Q: The target is Gp087, from Waedenswilvirus: MSQIQEVELSIEQAQALIKRGEQALKLADNKDFKELVLDGYLVNEASRLARLSADFTLDPQVRSEVLLMVQAIGCFHTYMRNIIRQGDMAKRDLTAAQETLQELHEEE
The starting design is an 88-residue minibinder: MRFTEEEREQLRALVNLLGSPGEMEVPIQQILDIVENGGDIDDLERAVDAYIEEEEEEAGDDPFDQVLIKALRPLRDLLEEIREEREQ

Backbone model:
Amino acid sequence: MSQIQEVELSIEQAQALIKRGEQALKLADNKDFKELVLDGYLVNEASRLARLSADFTLDPQVRSEVLLMVQAIGCFHTYMRNIIRQGDMAKRDLTAAQETLQELHEEE
Amino acid sequence: MRFTEEEREQLRALVNLLGSPGEMEVPIQQILDIVENGGDIDDLERAVDAYIEEEEEEAGDDPFDQVLIKALRPLRDLLEEIREEREQ
Repeated sequence: MSQIQEVELSIEQAQALIKRGEQALKLADNKDFKELVLDGYLVNEASRLARLSADFTLDPQVRSEVLLMVQAIGCFHTYMRNIIRQGDMAKRDLTAAQETLQELHEEE
Repeated sequence: MRFTEEEREQLRALVNLLGSPGEMEVPIQQILDIVENGGDIDDLERAVDAYIEEEEEEAGDDPFDQVLIKALRPLRDLLEEIREEREQ
């Protein structure tokens, strides 16, 4: 694979990551998603479950199951943040790759 | 020990909201390490406050980062509650 072909592949890969990040931001801009998922699930329900998992009057097995639900919320939140972060990083990679491609074409 | 076992379990549950097991950001892992290793309330409060300040400076229009800041509120509330109980 030539240097030009390698840089063109990296551009395509960066563009795909940017698109995924844009999809996540568009989803998060939806009013129902904000209400039900961002505020409802990731903040209000998560806080309720975290406090419930530390309630020592509950059966220890029930507390363990609630803690798993708390961890699942954290995993989902991290998953979505990583998509957006990777998109943001890919914007910088795209700019660098486009400059490199232009330099390689000008050398020919 | 500076936190009771009950306090530590409550703090751990709230910190687990901030990340994924095995994939926690470095500042969140530092907070969790303080909780797990019996750090004191002053160390934990400083770590949480530093993280909130950093996130507020770095948060742009990303709604998931802004949700993270809101999710740190219950942790700060618990630390204030613990401090108030000890100052009685």
How does it sit?

A: Structures and outcomes here are computed predictions, not measurements. The binder's first helix lies along the target's Ala46, Ala50, Ala54 and Val70, and the following loop crosses target Cys75 and Thr78. Its fourth helix sets Phe64 among target Phe33, Leu38, Leu42, His77 and Met80, while nearby binder acids pair with target Arg81.

Q: What does changing the binder's Val67 to Ala do?

A: Val67, in the fourth helix, rests against target Leu38, Leu42 and His77. The change is predicted to be tolerated. Alanine only grazes the target and binder Phe64 loses its packing against His77, apparently at little cost here. Valine stays.

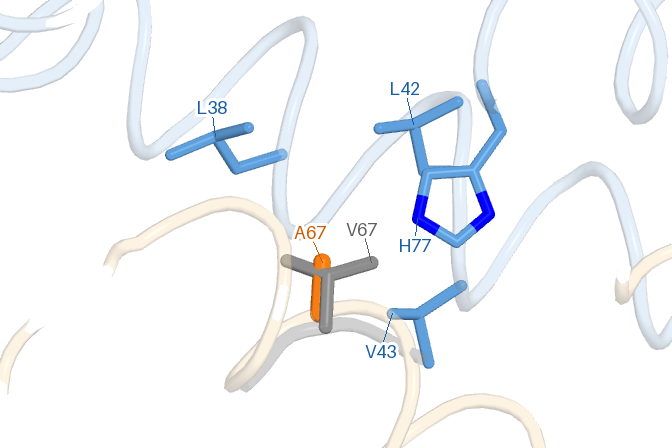
Val67 to Ala beside target Leu38, Leu42 and His77, with the old side chain gray, the new orange and target residues blue. Each close-up shows one of several predicted models, with close polar atoms joined by dashes; a bond that most other predictions lack is treated as absent in the text.

Q: And Ser20 to Gln?

A: This loop serine touches target Cys75 and Thr78. The variant ranks about the same and is not kept. Glutamine retains only Cys75, so extra length seems to offer nothing.

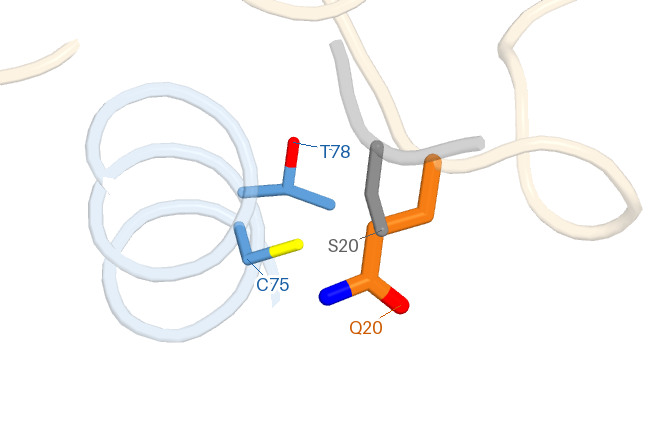
Ser20 to Gln, with target Cys75 and Thr78.

Q: What about Ala71 to Asn?

A: Ala71, in the fourth helix, has no steady target contact. The modelled interface improves greatly, making this the working design. Asparagine hydrogen-bonds to the backbone of target Leu42, which probably anchors the helix, although binder Leu68 leaves target His77.

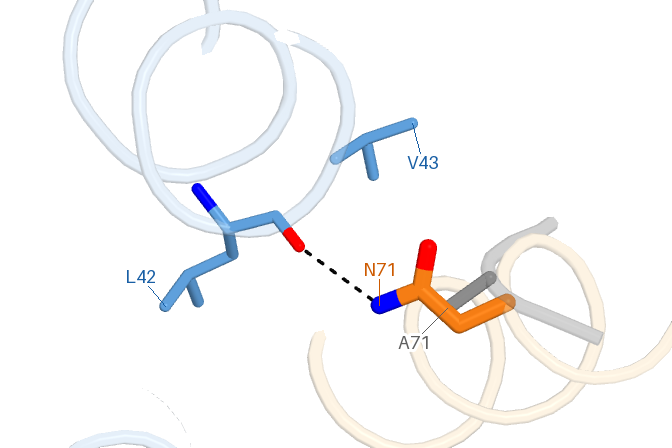
Ala71 to Asn, with target Leu42 and Val43.

Q: Suppose Asp62 goes to Glu, Asp65 to Arg and Val67 to Met?

A: Loop residue Asp62 touches target Ile84, Asp65 pairs with target Arg81, and Val67 contacts target Leu38, Leu42, Val43 and His77. The variant ranks worse and is dropped. Glu62 gains a salt bridge to Arg81 but nears target Asp88, Arg65 puts positive charge beside Arg81, and Met67 keeps only Leu38. Repulsion and lost packing could both contribute.

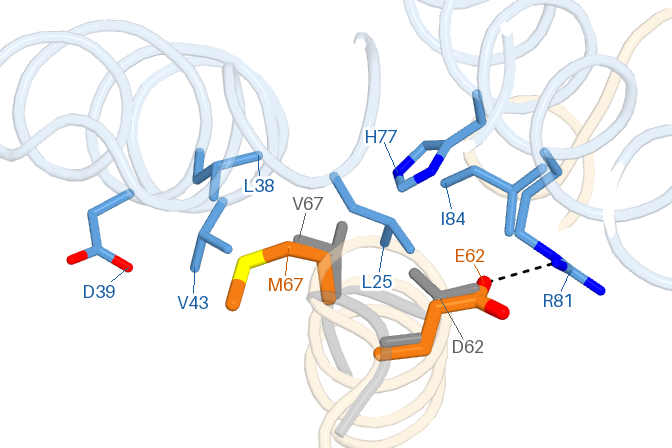
Val67 to Met and Asp62 to Glu, with target Leu38, His77, Arg81 and Ile84.

Q: How do Glu6 to Gln and Ser20 to Ala fare?

A: Glu6, in the first helix, lies against target Phe56. Ser20 touches target Cys75 and Thr78, with a backbone hydrogen bond to the latter. The pair is predicted to be advantageous and is carried forward. The contacts stay the same, so they don't explain the gain.

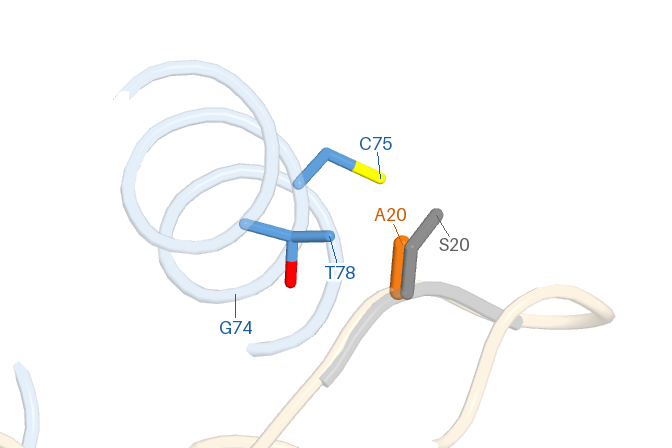
Ser20 to Ala, with target Gly74, Cys75 and Thr78.

Q: What of Glu9 to Asp with Pro21 to Val?

A: Glu9 touches target Phe56 and forms a salt bridge with target Arg63, while the loop's Pro21 meets target Gln71. This variant underperforms in silico and is set aside. The binder shifts: Asp9 loses the bridge, Val21 moves to target His77, and contacts with target Val70, Gln71 and Cys75 go, though others form. A shorter acid or a looser loop might be responsible.

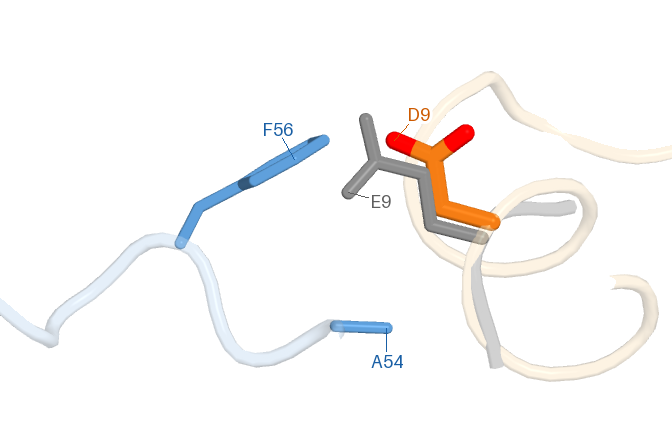
Glu9 to Asp near target Ala54 and Phe56, with the old binder laid onto the new pose.

Q: And Leu14 to Asn, Gly19 to Ala and Val67 to Ala together?

A: Leu14 grazes target Ala50, and Gly19 brushes target Gly74, Cys75 and Thr78. Val67 sits against target Leu38, Leu42, Val43 and His77. The modelled interface deteriorates sharply, so none is kept. All three replacements make only faint contact. Thinner packing at 67 may combine with a polar residue beside Ala50 or a stiffer loop.

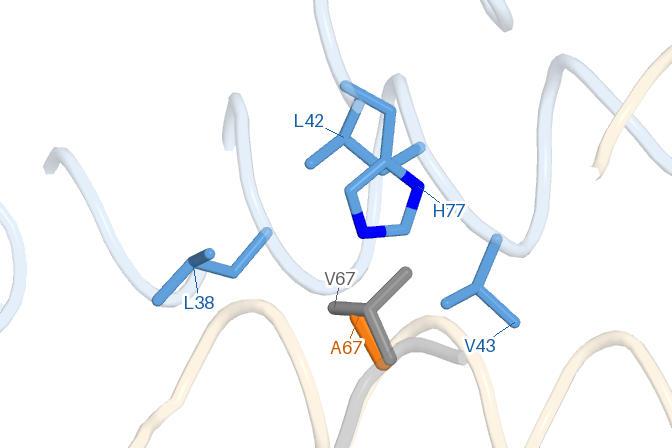
Val67 to Ala, with target Leu38, Leu42, Val43 and His77.

Q: What happens with Leu17 to Ala, Leu68 to Tyr and Ile69 to Leu?

A: Leu17 packs against target Ala46 and Val70, Leu68 skims target His77 and Arg81, and Ile69 has no steady partner. The variant ranks better and becomes the working design. Ala17 makes a backbone-to-backbone hydrogen bond with target Gly74, Tyr68 lies against His77 and Arg81, and Leu69 remains out of contact. A smaller residue may let the first helix settle closer while the ring adds packing, but the credit cannot be divided.

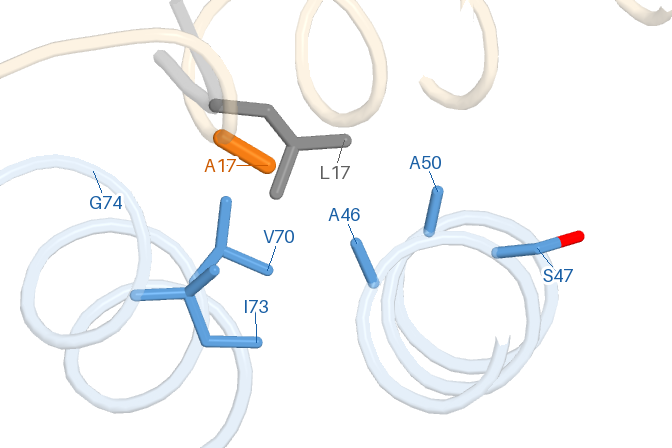
Leu17 to Ala, with target Ala46, Val70 and Gly74.

Q: Gln10 to Ile?

A: Gln10, in the first helix, now contacts target Ala50 and Arg51. The change is predicted to be harmless but is not adopted. Isoleucine meets target Ala54 instead, and binder Glu9 pairs with target Arg63, seemingly an even trade.

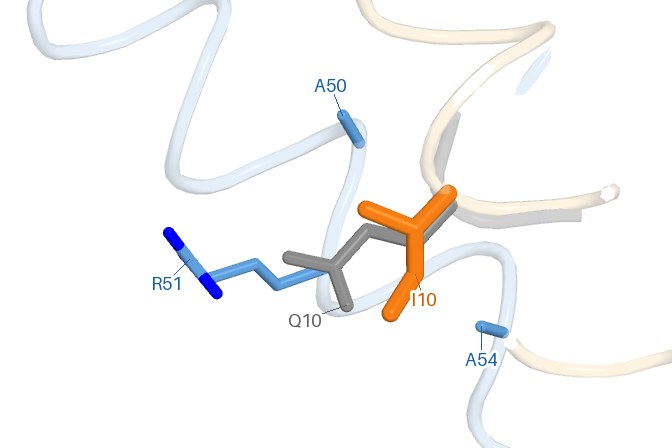
Gln10 to Ile, with target Ala50, Arg51 and Ala54.

Q: How about Ala17 to Ile, Glu25 to Gly and Tyr68 to Met?

A: Ala17 bonds to target Gly74, the loop's Glu25 pairs with target Arg81 and Arg85, and Tyr68 covers target His77 and Arg81. The combination is predicted to be very damaging and is discarded. Ile17 swaps the backbone bond for contact with target Ala46, Gly25 loses both salt bridges, and Met68 keeps tyrosine's partners. The lost polar links are plausible causes.

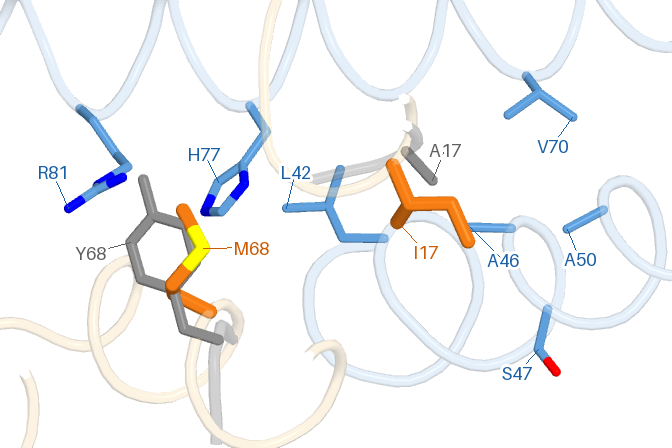
Ala17 to Ile and Tyr68 to Met, with target Ala46, His77 and Arg81.

Q: And Gln6 to Lys with Glu9 to Asp?

A: Gln6 lightly touches target Ala54 and Phe56, and Glu9 packs on both. The variant ranks worse, leaving the working design unchanged. Lys6 takes up that packing, while Asp9 gives it up and pairs with target Arg63. That salt bridge apparently cannot ensure a gain.

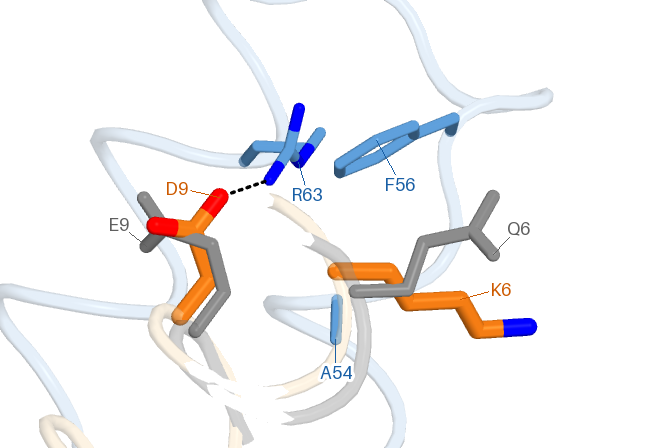
Glu9 to Asp and Gln6 to Lys, with target Ala54, Phe56 and Arg63.

Q: What follows from Glu9 to Arg, Pro21 to Gly and Lys70 to Arg?

A: Glu9 meets target Ala54 and Phe56, and Pro21 target Gln71. Lys70 pairs with target Asp39 and touches target Val43. This set underperforms badly in silico and is dropped. Arg9 keeps only Phe56, Gly21 bonds through its backbone to target Thr78, and Arg70 preserves lysine's contacts. Positive charge near target Arg63 or a floppier loop may be to blame.

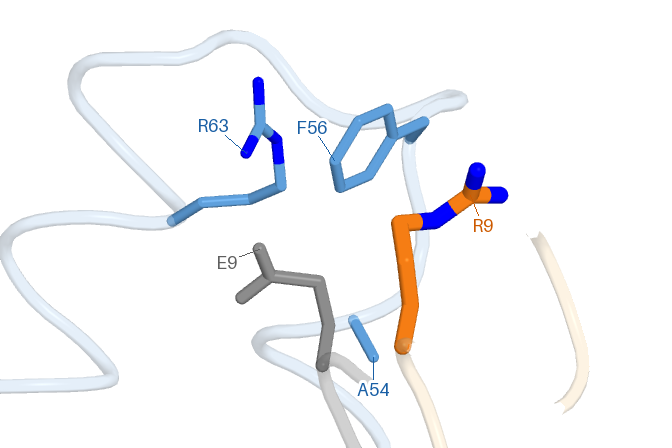
Glu9 to Arg, with target Ala54, Phe56 and Arg63.

Q: Consider Gln6 to Asn, Leu14 to Ile and Glu25 to Asp.

A: Gln6 brushes target Ala54 and Phe56, Leu14 contacts target Ser47 and Ala50, and Glu25 pairs with target Arg81 and Arg85. The ranking hardly moves, so the working design stands. Asn6 hydrogen-bonds to Ala54's backbone, Ile14 only grazes Ala50, and Asp25 keeps both bridges. Small gains and losses may cancel.

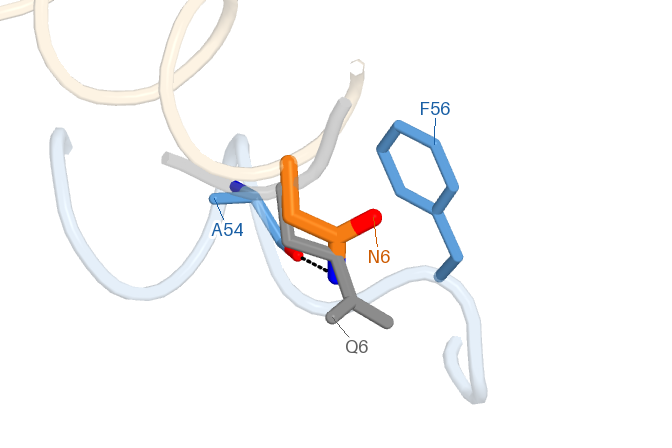
Gln6 to Asn, with target Ala54 and Phe56.

Q: What about Gln10 to Leu and Asn16 to Leu?

A: Gln10 lies against target Ala50 and Arg51, while Asn16, also in the first helix, skims target Val70 and Gly74. The pair outperforms the working design in silico and replaces it. Leu10 keeps glutamine's partners, Leu16 packs against target Gln71, and binder Glu9 pairs with target Arg63. Leucine favors helices and may bury more nonpolar surface, though neither change is isolated.

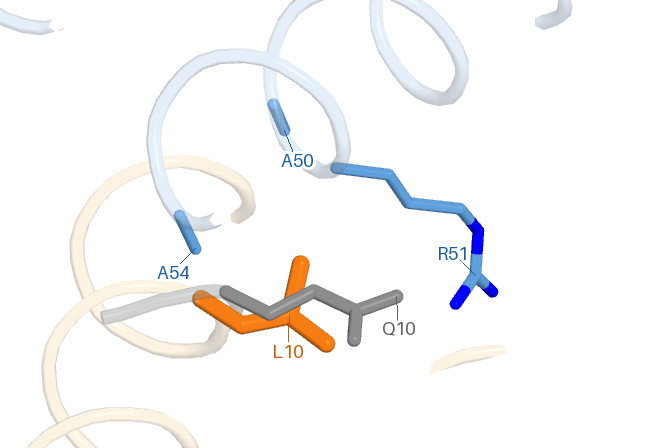
Gln10 to Leu, with target Ala50, Arg51 and Ala54.

Q: And Leu18 to Arg with Pro63 to Asp?

A: Leu18's backbone hydrogen-bonds to target His77, and Pro63, opening the fourth helix, touches target Ala28. The variant ranks far worse and is not kept. Arg18 loses that bond, Asp63 sits near the like-charged target Asp29, and binder Ala17 releases target Gly74. Repulsion and lost backbone bonds probably both matter.

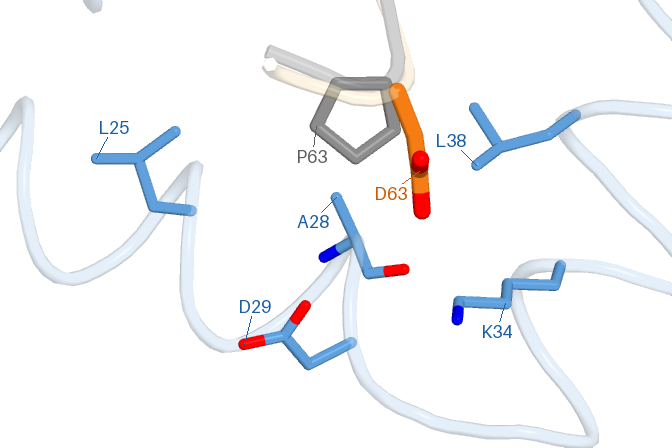
Pro63 to Asp, with target Leu25, Ala28 and Asp29.

Q: What does Val67 to Ala do in this working design?

A: Valine now packs against target Leu42 and His77. The change is predicted to be very harmful, so valine remains. Alanine keeps only Leu42, and the binder's Glu9, Ala17 and Asp62 lose their links to target Arg63, Gly74 and Arg81. Since the starting design tolerates this change, the more developed interface may depend more on valine's support.

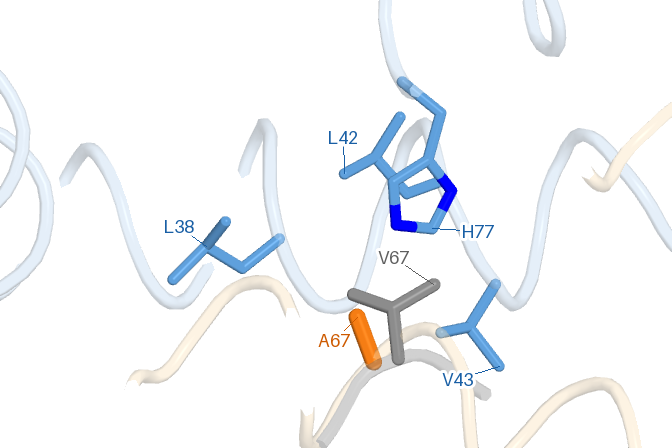
Val67 to Ala, with target Leu38, Leu42, Val43 and His77.

Q: Which design is best overall?

A: The one carrying Gln6, Leu10, Leu16, Ala17, Ala20, Tyr68, Leu69 and Asn71. It ranks far better than the start, with a confidently predicted interface.
Its sequence: MRFTEQERELLRALVLALGAPGEMEVPIQQILDIVENGGDIDDLERAVDAYIEEEEEEAGDDPFDQVYLKNLRPLRDLLEEIREEREQ

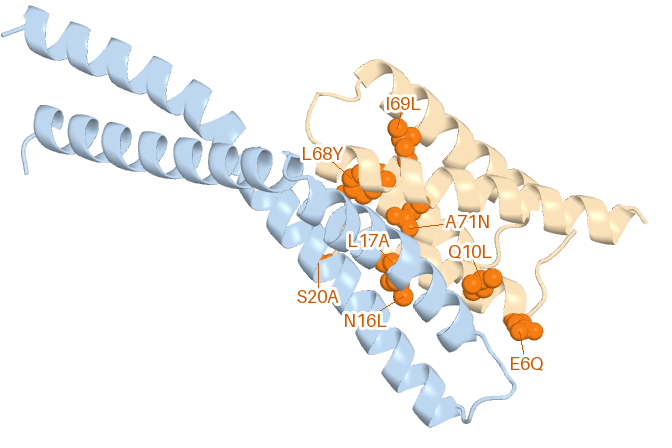
The final complex, with the target pale blue, the binder pale orange and side chains differing from the start as orange spheres.

Q: What does this target want from a binder?

A: The predictions favor a hydrophobic anchor, with binder Phe64, never varied, among target Phe33, Leu38, Leu42 and Met80, and Val67 beside it. The clearest single gain is Asn71 bonding to the backbone of target Leu42. Binder acids at 25, 62 and 65 suit target Arg81 and Arg85, Glu9 suits target Arg63, and Lys70 complements target Asp39.

On evidence from grouped changes, the predictions also favor small binder residues at 17 and 20 near target Gly74, leucines at 10 and 16, and tyrosine at 68. They weigh against like charges facing target Arg81 or Asp29, replacing binder Glu9 or Pro21, and shrinking Val67 once the surrounding contacts are in place.